# Mutating a nanobody against a DUF2087 domain-containing protein

The target was a DUF2087 domain-containing protein from Devosiaceae.

Target sequence: MTDSGPPDPALEKRITRTARCFDATGRLMRWPSRRADQELALWIVWSQLPADGQLSELEVNAMLRTWHDYEDYVLLRRELCDLDLLRRTPDGRIYRRVAREMPADAAALLARIA

Starting nanobody, numbered sequentially along the chain: QVQLQESGGGLVQAGGSLRLSCTTSGFTDSIALMSWFRQAPGEEREFVGAIDTSDDRTYYADSVKGRFTISRDNAKNTFYLQMNSLKTEDTAVYYCAAYEPDLRSAGGSRYWGQGTQVTVSS

All structures and effects on binding were computed rather than measured, each outcome reflecting how a prediction judged the interface.

## Design 1: A106G and G107S

The predicted verdict on A106G and G107S in the binder was improved binding. In CDR3, Gly107 had formed a backbone hydrogen bond with target Ser47, whereas Ser107 only brushed target Ser47 and Gln48. Binder position 106 grazed target Ser47 and Leu110 both before and after. These contacts did not explain the gain, and neither mutation was tested alone. The pair was carried forward as the running best.

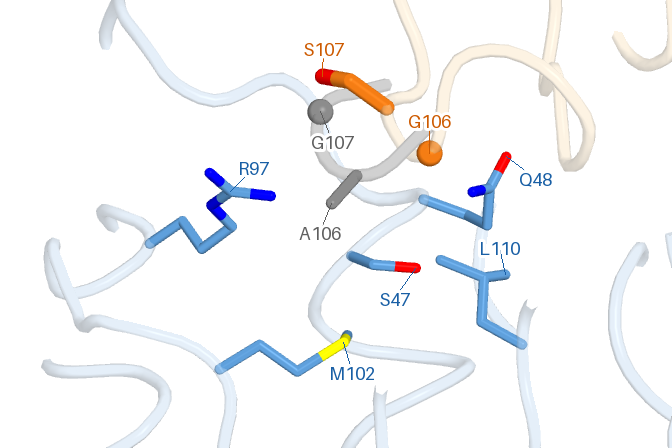
A106G and G107S near target Ser47, Gln48 and Leu110, with old side chains gray, new ones orange and target residues blue. Each close-up shows one of several predicted models, with close polar atoms joined by dashes; only those that persist from model to model count as bonds in the text.

## Design 2: G108P

With G108P, the binder was expected to bind less tightly. Gly108 in CDR3 had hydrogen-bonded to target Ser47, backbone to backbone, while proline instead rested against target Gln48 and Leu49. Proline lacks an amide hydrogen and restricts the backbone, so in this setting its packing may not have repaid the lost bond and flexibility. The running best kept its glycine.

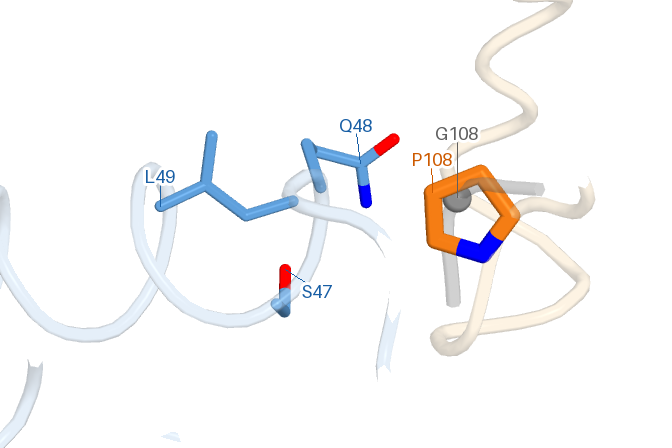
G108P beside target Ser47, Gln48 and Leu49.

## Design 3: D52N, Y59E and P101Y

D52N, Y59E and P101Y probably impaired binding, according to the prediction, and were dropped. In CDR2, Asn52 met target Thr66 more closely than aspartate had, and Glu59 traded the tyrosine's contact with target Ala62 for a salt bridge to target Arg65. In CDR3, Pro101 had leaned on target Trp67, whereas Tyr101 hydrogen-bonded to target Ser47.

Elsewhere, hydrogen bonds from binder Tyr99 to target Trp67 and from binder Asp102 to target Gln48 disappeared. The new contacts may have cost more than they supplied.

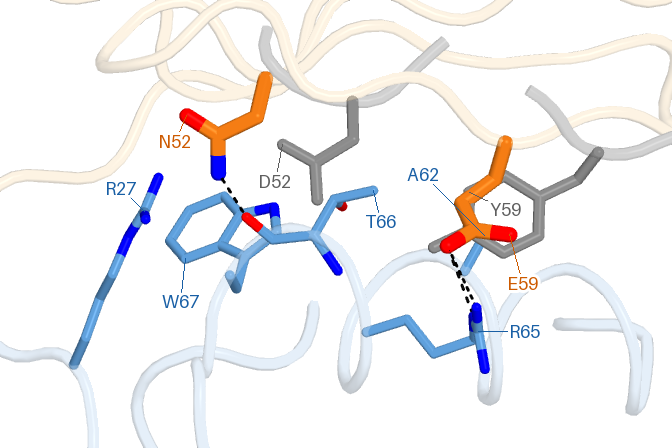
Y59E and D52N with target Ala62, Arg65 and Thr66.

## Design 4: Y99F and S107R

Y99F and S107R, both in CDR3, appeared highly detrimental to predicted binding and were discarded. Phe99 still lay against target Gln48, Pro50 and Met63, but without a hydroxyl it lost the hydrogen bonds to target Trp67 and the Gln48 backbone. Arg107 replaced a lightly engaged serine and brought positive charge near target Arg97. Either the missing bonds or the repulsion could have been responsible.

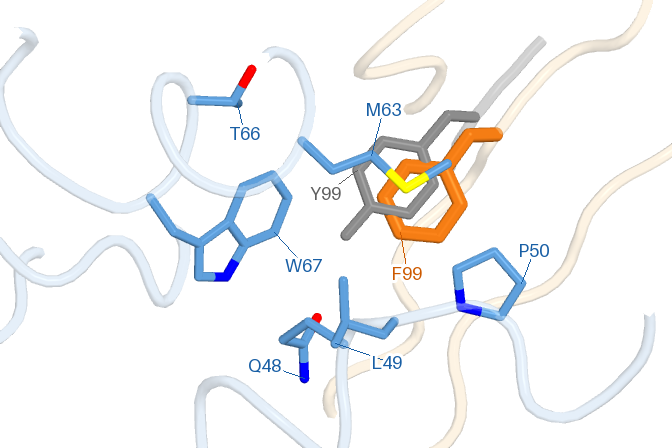
Y99F among target Gln48, Pro50, Met63 and Trp67.

## Design 5: L103F, G106E and R110E

Carrying L103F, G106E and R110E, the modelled complex appeared far less stable than the running best, which was retained. In CDR3, Leu103 had nestled among target Gly26, Gln48, Trp67, Leu110 and Ala114, Gly106 had made only glancing contact, and Arg110 had paired with target Glu59. The variant could not be placed reliably, leaving its contacts unknown. Crowding at binder position 103 and charge reversal at 110 were plausible causes.

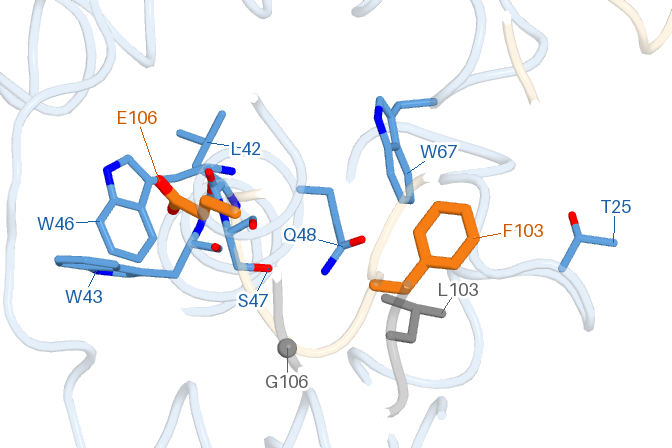
L103F and G106E, laid onto the earlier design's pose, near target Trp43, Ser47, Gln48 and Trp67.

## Design 6: L103D

Following L103D, the complex showed greatly impaired binding in the prediction, so leucine stayed. Aspartate gave up the leucine's packing around target Trp67 and Leu110 and merely skimmed target Ala114. The neighboring binder Asp102 also lost its backbone hydrogen bond to target Gln48. Because burying a carboxylate among nonpolar groups is costly, this single mutation suggested that the patch needed a hydrophobic partner.

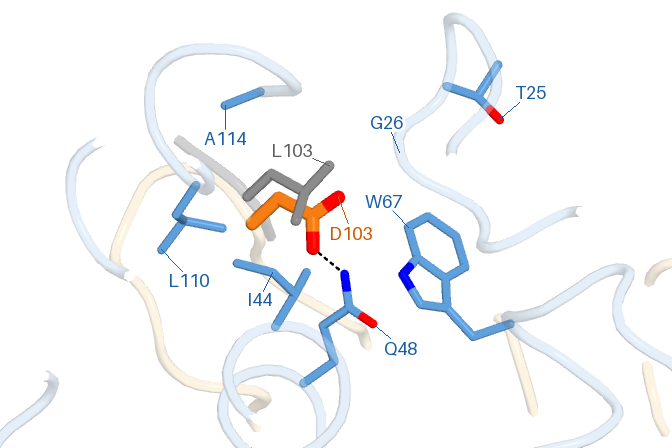
L103D with target Gly26, Gln48, Trp67, Leu110 and Ala114.

## Design 7: D102N

For D102N, the computed verdict was better binding, making this the running best. Both residues at this CDR3 position hydrogen-bonded to target Gln48 through their backbone, and binder Arg110 lost its packing against target Met63. The contacts therefore offered no clear reason for the gain. Removing a negative charge while keeping nearly the same shape may have made it easier to shed water at the interface.

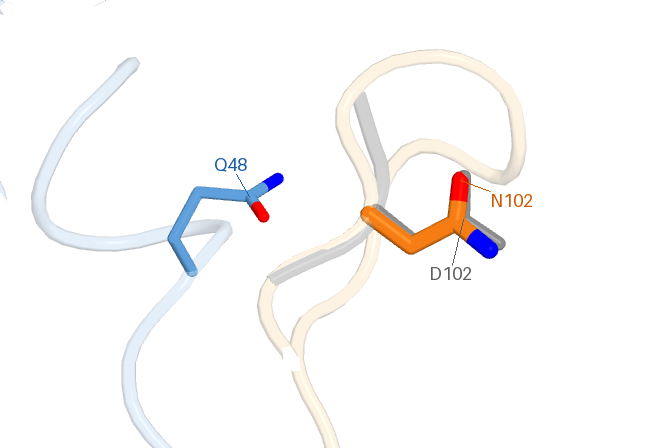
D102N next to target Gln48.

## Design 8: P101W and N102Y

With P101W and N102Y, the binder was expected to bind much less tightly, and neither was kept. Trp101 preserved the proline's contact with target Trp67 and also reached target Thr25, Gly26 and Arg27. However, Tyr102 lost the backbone bond to target Gln48, and binder Leu103 came away from target Trp67. The adjacent bulky rings may have disturbed the fit of CDR3.

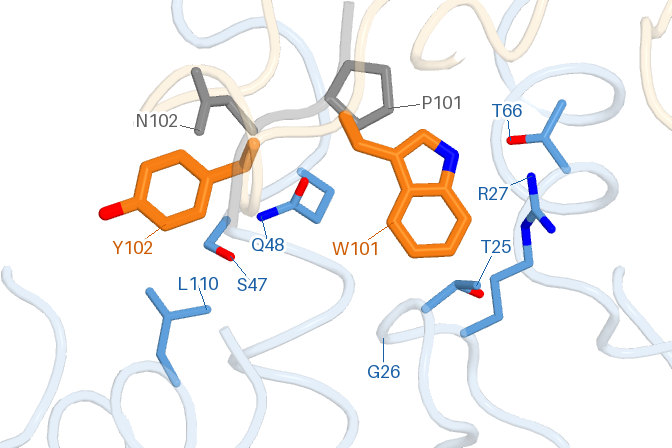
P101W and N102Y near target Thr25, Gly26, Arg27 and Gln48.

## Design 9: S107H and R110K

S107H and R110K probably made no difference to computed binding, and the running best stood. His107, like serine, hardly engaged target Ser47 and Gln48. Lys110 lost the arginine's hydrogen bond to the backbone of target Gln54 but retained its contact with target Pro50 and salt bridge to target Glu59. One positive side chain apparently substituted for the other.

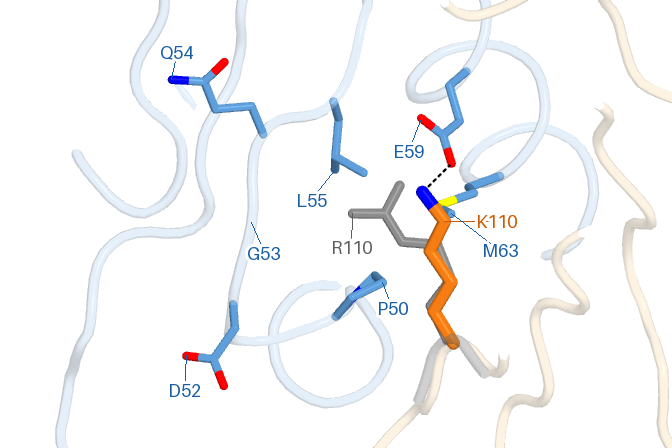
R110K with target Pro50, Gln54 and Glu59.

## Design 10: A32R, G108P and R110Q

Together, A32R, G108P and R110Q appeared beneficial to modelled binding and were carried forward. In CDR1, Ala32 had simply rested on target Thr66. Arg32 lay along target Thr66 and Trp67 and hydrogen-bonded to the backbones of target Thr25 and Thr66, despite the positive target Arg27 nearby.

In CDR3, Pro108 again exchanged the bond to target Ser47 for packing against target Gln48 and Leu49, while Gln110 surrendered the salt bridge to target Glu59. Arg32 made the most obvious additions, but this design alone could not assign credit.

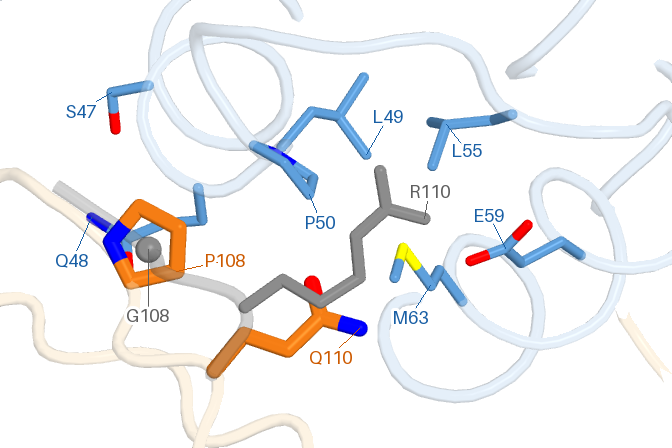
R110Q and G108P with target Gln48, Leu49, Pro50 and Glu59.

## Design 11: R32A

With R32A in place, the predicted complex appeared less stable than the running best. Alanine still touched target Thr66 but lost the hydrogen bonds to the target backbone and the contact with target Trp67. This reversion isolated binder Arg32 and showed that it contributed, probably through its reach and its hydrogen-bond donors. Arginine was retained, while the separate worth of binder Pro108 and Gln110 here remained unresolved.

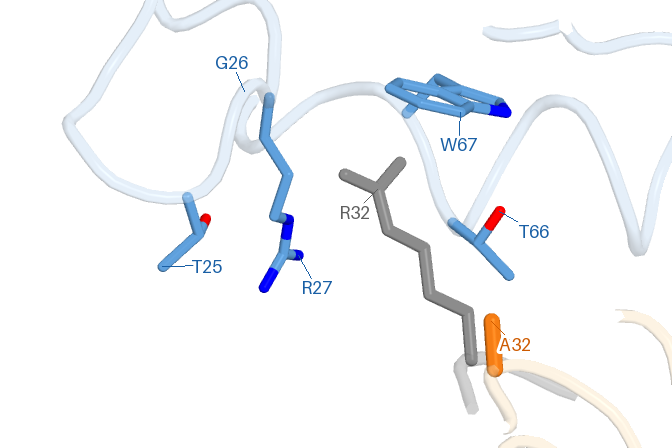
R32A beside target Thr25, Thr66 and Trp67.

## Design 12: R57K

After R57K, the complex showed essentially unchanged predicted binding, and the running best kept arginine. Lys57 in CDR2 lay against target Arg65 as before, but lacked the salt bridge to target Glu71. The close approach of positive charges at target Arg65 also vanished, so the lost attraction and the relieved repulsion may have cancelled.

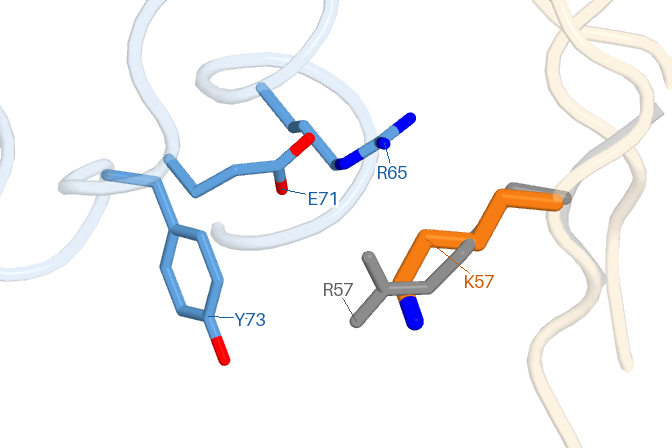
R57K near target Arg65, Glu71 and Tyr73.

## Design 13: R57Y and Y99N

The prediction for R57Y and Y99N was worsened binding, and both were set aside. Tyr57 maintained contact with target Arg65 without bridging to target Glu71. The shorter Asn99 scarcely reached target Pro50 and Met63, and lost the hydrogen bonds to target Gln48 and Trp67. Since losing the same salt bridge had been tolerated with R57K, Y99N was the likelier cause, though it was not isolated.

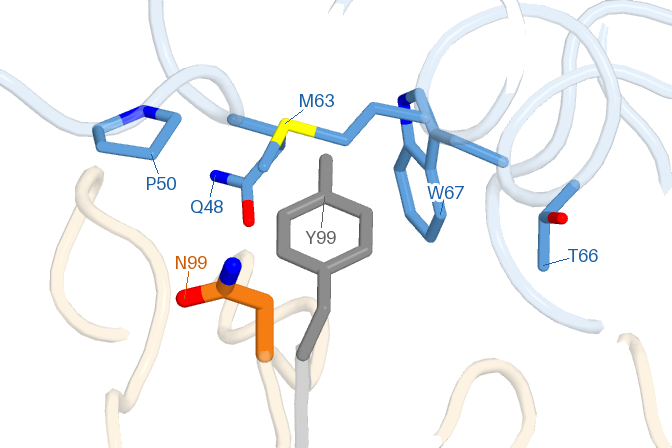
Y99N among target Gln48, Pro50, Met63 and Trp67.

## Design 14: R32K and Y59F

With R32K and Y59F, the binder was expected to hold the target less tightly, so neither advanced. Lys32 kept the positive charge and the contact with target Thr66, but not the bonds to the target backbone or the packing against target Trp67. Phe59 still covered target Leu58 and Ala62 and added target Arg65. This hinted that charge alone could not replace the arginine's flat, branched guanidinium group.

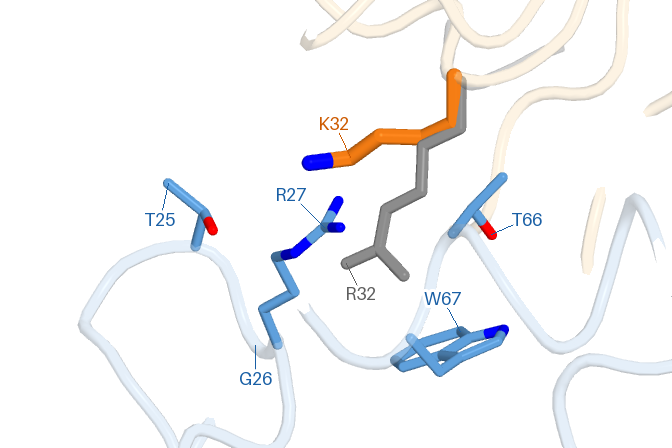
R32K with target Thr25, Arg27, Thr66 and Trp67.

## Design 15: Y59G

Y59G probably impaired binding severely, as modelled, and was rejected. The CDR2 tyrosine had spread across target Leu58 and Ala62, whereas glycine made only faint contact with that leucine. Binder Arg57 also lost its salt bridge to target Glu71. The ring likely provided useful nonpolar surface, and glycine may additionally have loosened the surrounding backbone.

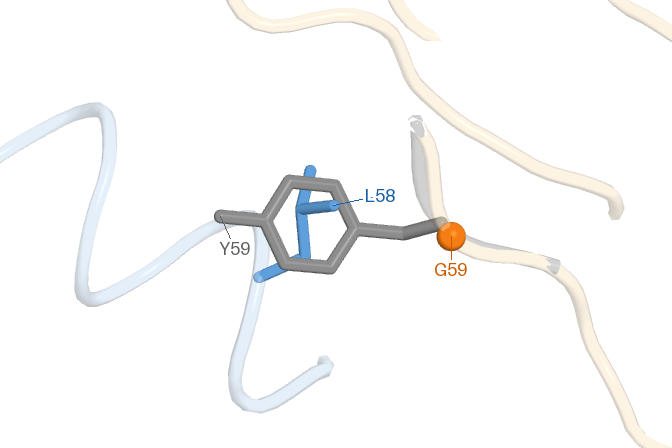
Y59G beside target Leu58, with the old binder laid onto the new pose.

## Design 16: R32Y and N102Q

R32Y and N102Q appeared very harmful to computed binding, leaving the running best in place. Tyr32 found no lasting contact, forfeiting the arginine's interactions with target Thr25, Thr66 and Trp67. Gln102 preserved the backbone bond to target Gln48. The contacts pointed toward binder position 32, although a cost from the longer side chain at 102 could not be excluded.

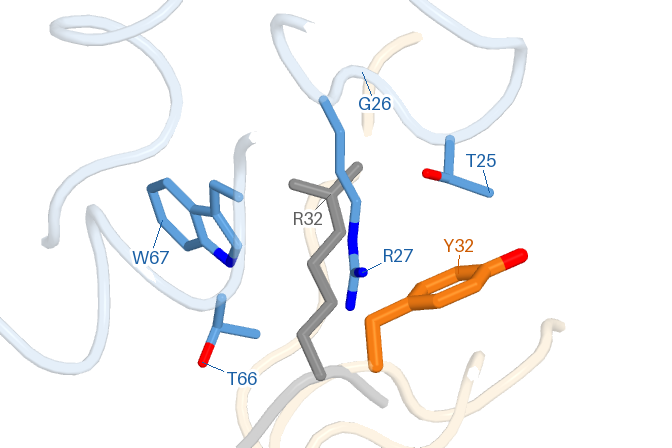
R32Y near target Thr25, Thr66 and Trp67.

## Design 17: L103T and R104K

Bearing L103T and R104K, the modelled complex looked much less stable than the running best, and both were dropped. Leu103 had fitted against target Gln48, Trp67, Leu110, Ile113 and Ala114, while binder Arg104 had only grazed that alanine. Neither replacement touched the target consistently. As with L103D, a smaller, more polar residue probably left the hydrophobic patch uncovered.

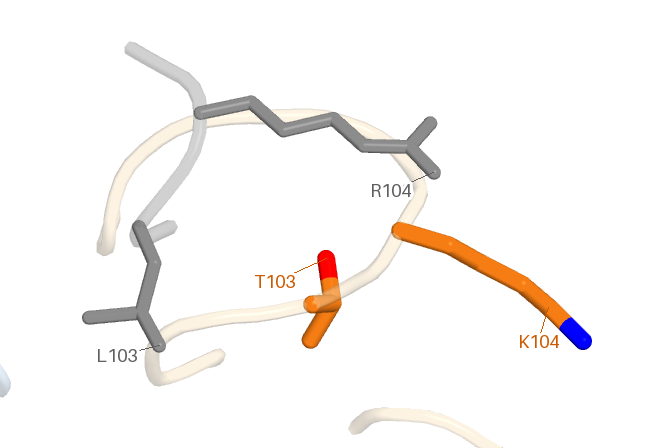
L103T and R104K, with the old binder laid onto the new pose and no target residue close enough to draw.

## Design 18: R32S, Y59D and L103I

Following R32S, Y59D and L103I, predicted binding fell sharply, and the running best was kept. Ser32 hydrogen-bonded only to target Thr66, Asp59 touched target Leu58 but no longer Ala62, and Ile103 stayed against target Trp67 and Leu110 while losing Gln48 and Ala114. The binder also shifted, separating its framework Phe37 and Phe47 from target Glu59 and Leu58, respectively, and its Asp55 from target Arg65. New contacts elsewhere apparently did not compensate, and no single mutation could be blamed.

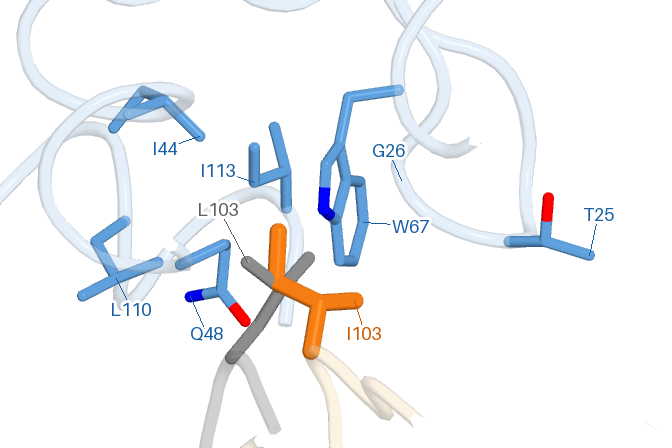
L103I among target Gly26, Trp67, Leu110 and Ile113.

## The final design

Design 10 was the overall best, with predicted binding far better than the start. It carried A32R, D102N, A106G, G107S, G108P and R110Q.

Final sequence: QVQLQESGGGLVQAGGSLRLSCTTSGFTDSIRLMSWFRQAPGEEREFVGAIDTSDDRTYYADSVKGRFTISRDNAKNTFYLQMNSLKTEDTAVYYCAAYEPNLRSGSPSQYWGQGTQVTVSS

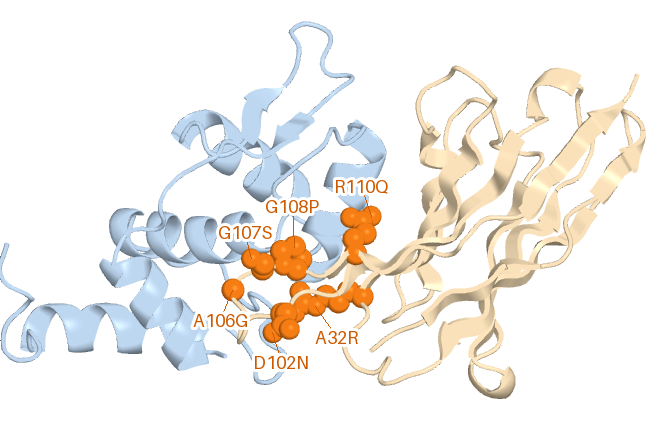
The whole final complex, with the target pale blue, the binder pale orange and side chains that differ from the start as orange spheres.

## What this target wants from a binder

The predictions favored a binder that surrounded target Trp67 and Gln48. That meant arginine at binder position 32 to hydrogen-bond to the target backbone, leucine at 103 to cover the hydrophobic patch, and probably tyrosine at 99 for both its ring and its hydroxyl. Neutral asparagine was preferred to aspartate at binder position 102. Farther along the interface, binder Tyr59 supplied a ring over target Leu58 and Ala62. Binder Phe37 and Phe47 met target Glu59, and binder Asp52 and Asp55 paired with target Arg65, though none of these was tested alone.

The predictions tolerated lysine in place of arginine at binder position 57 and, alongside S107H, at 110. Proline at 108 was unfavorable alone and was accepted only in combination. They argued against small polar or charged residues at binder position 103, stripping the ring from 59, replacing Arg32 or Tyr99, and crowding 101 and 102 with large aromatic side chains.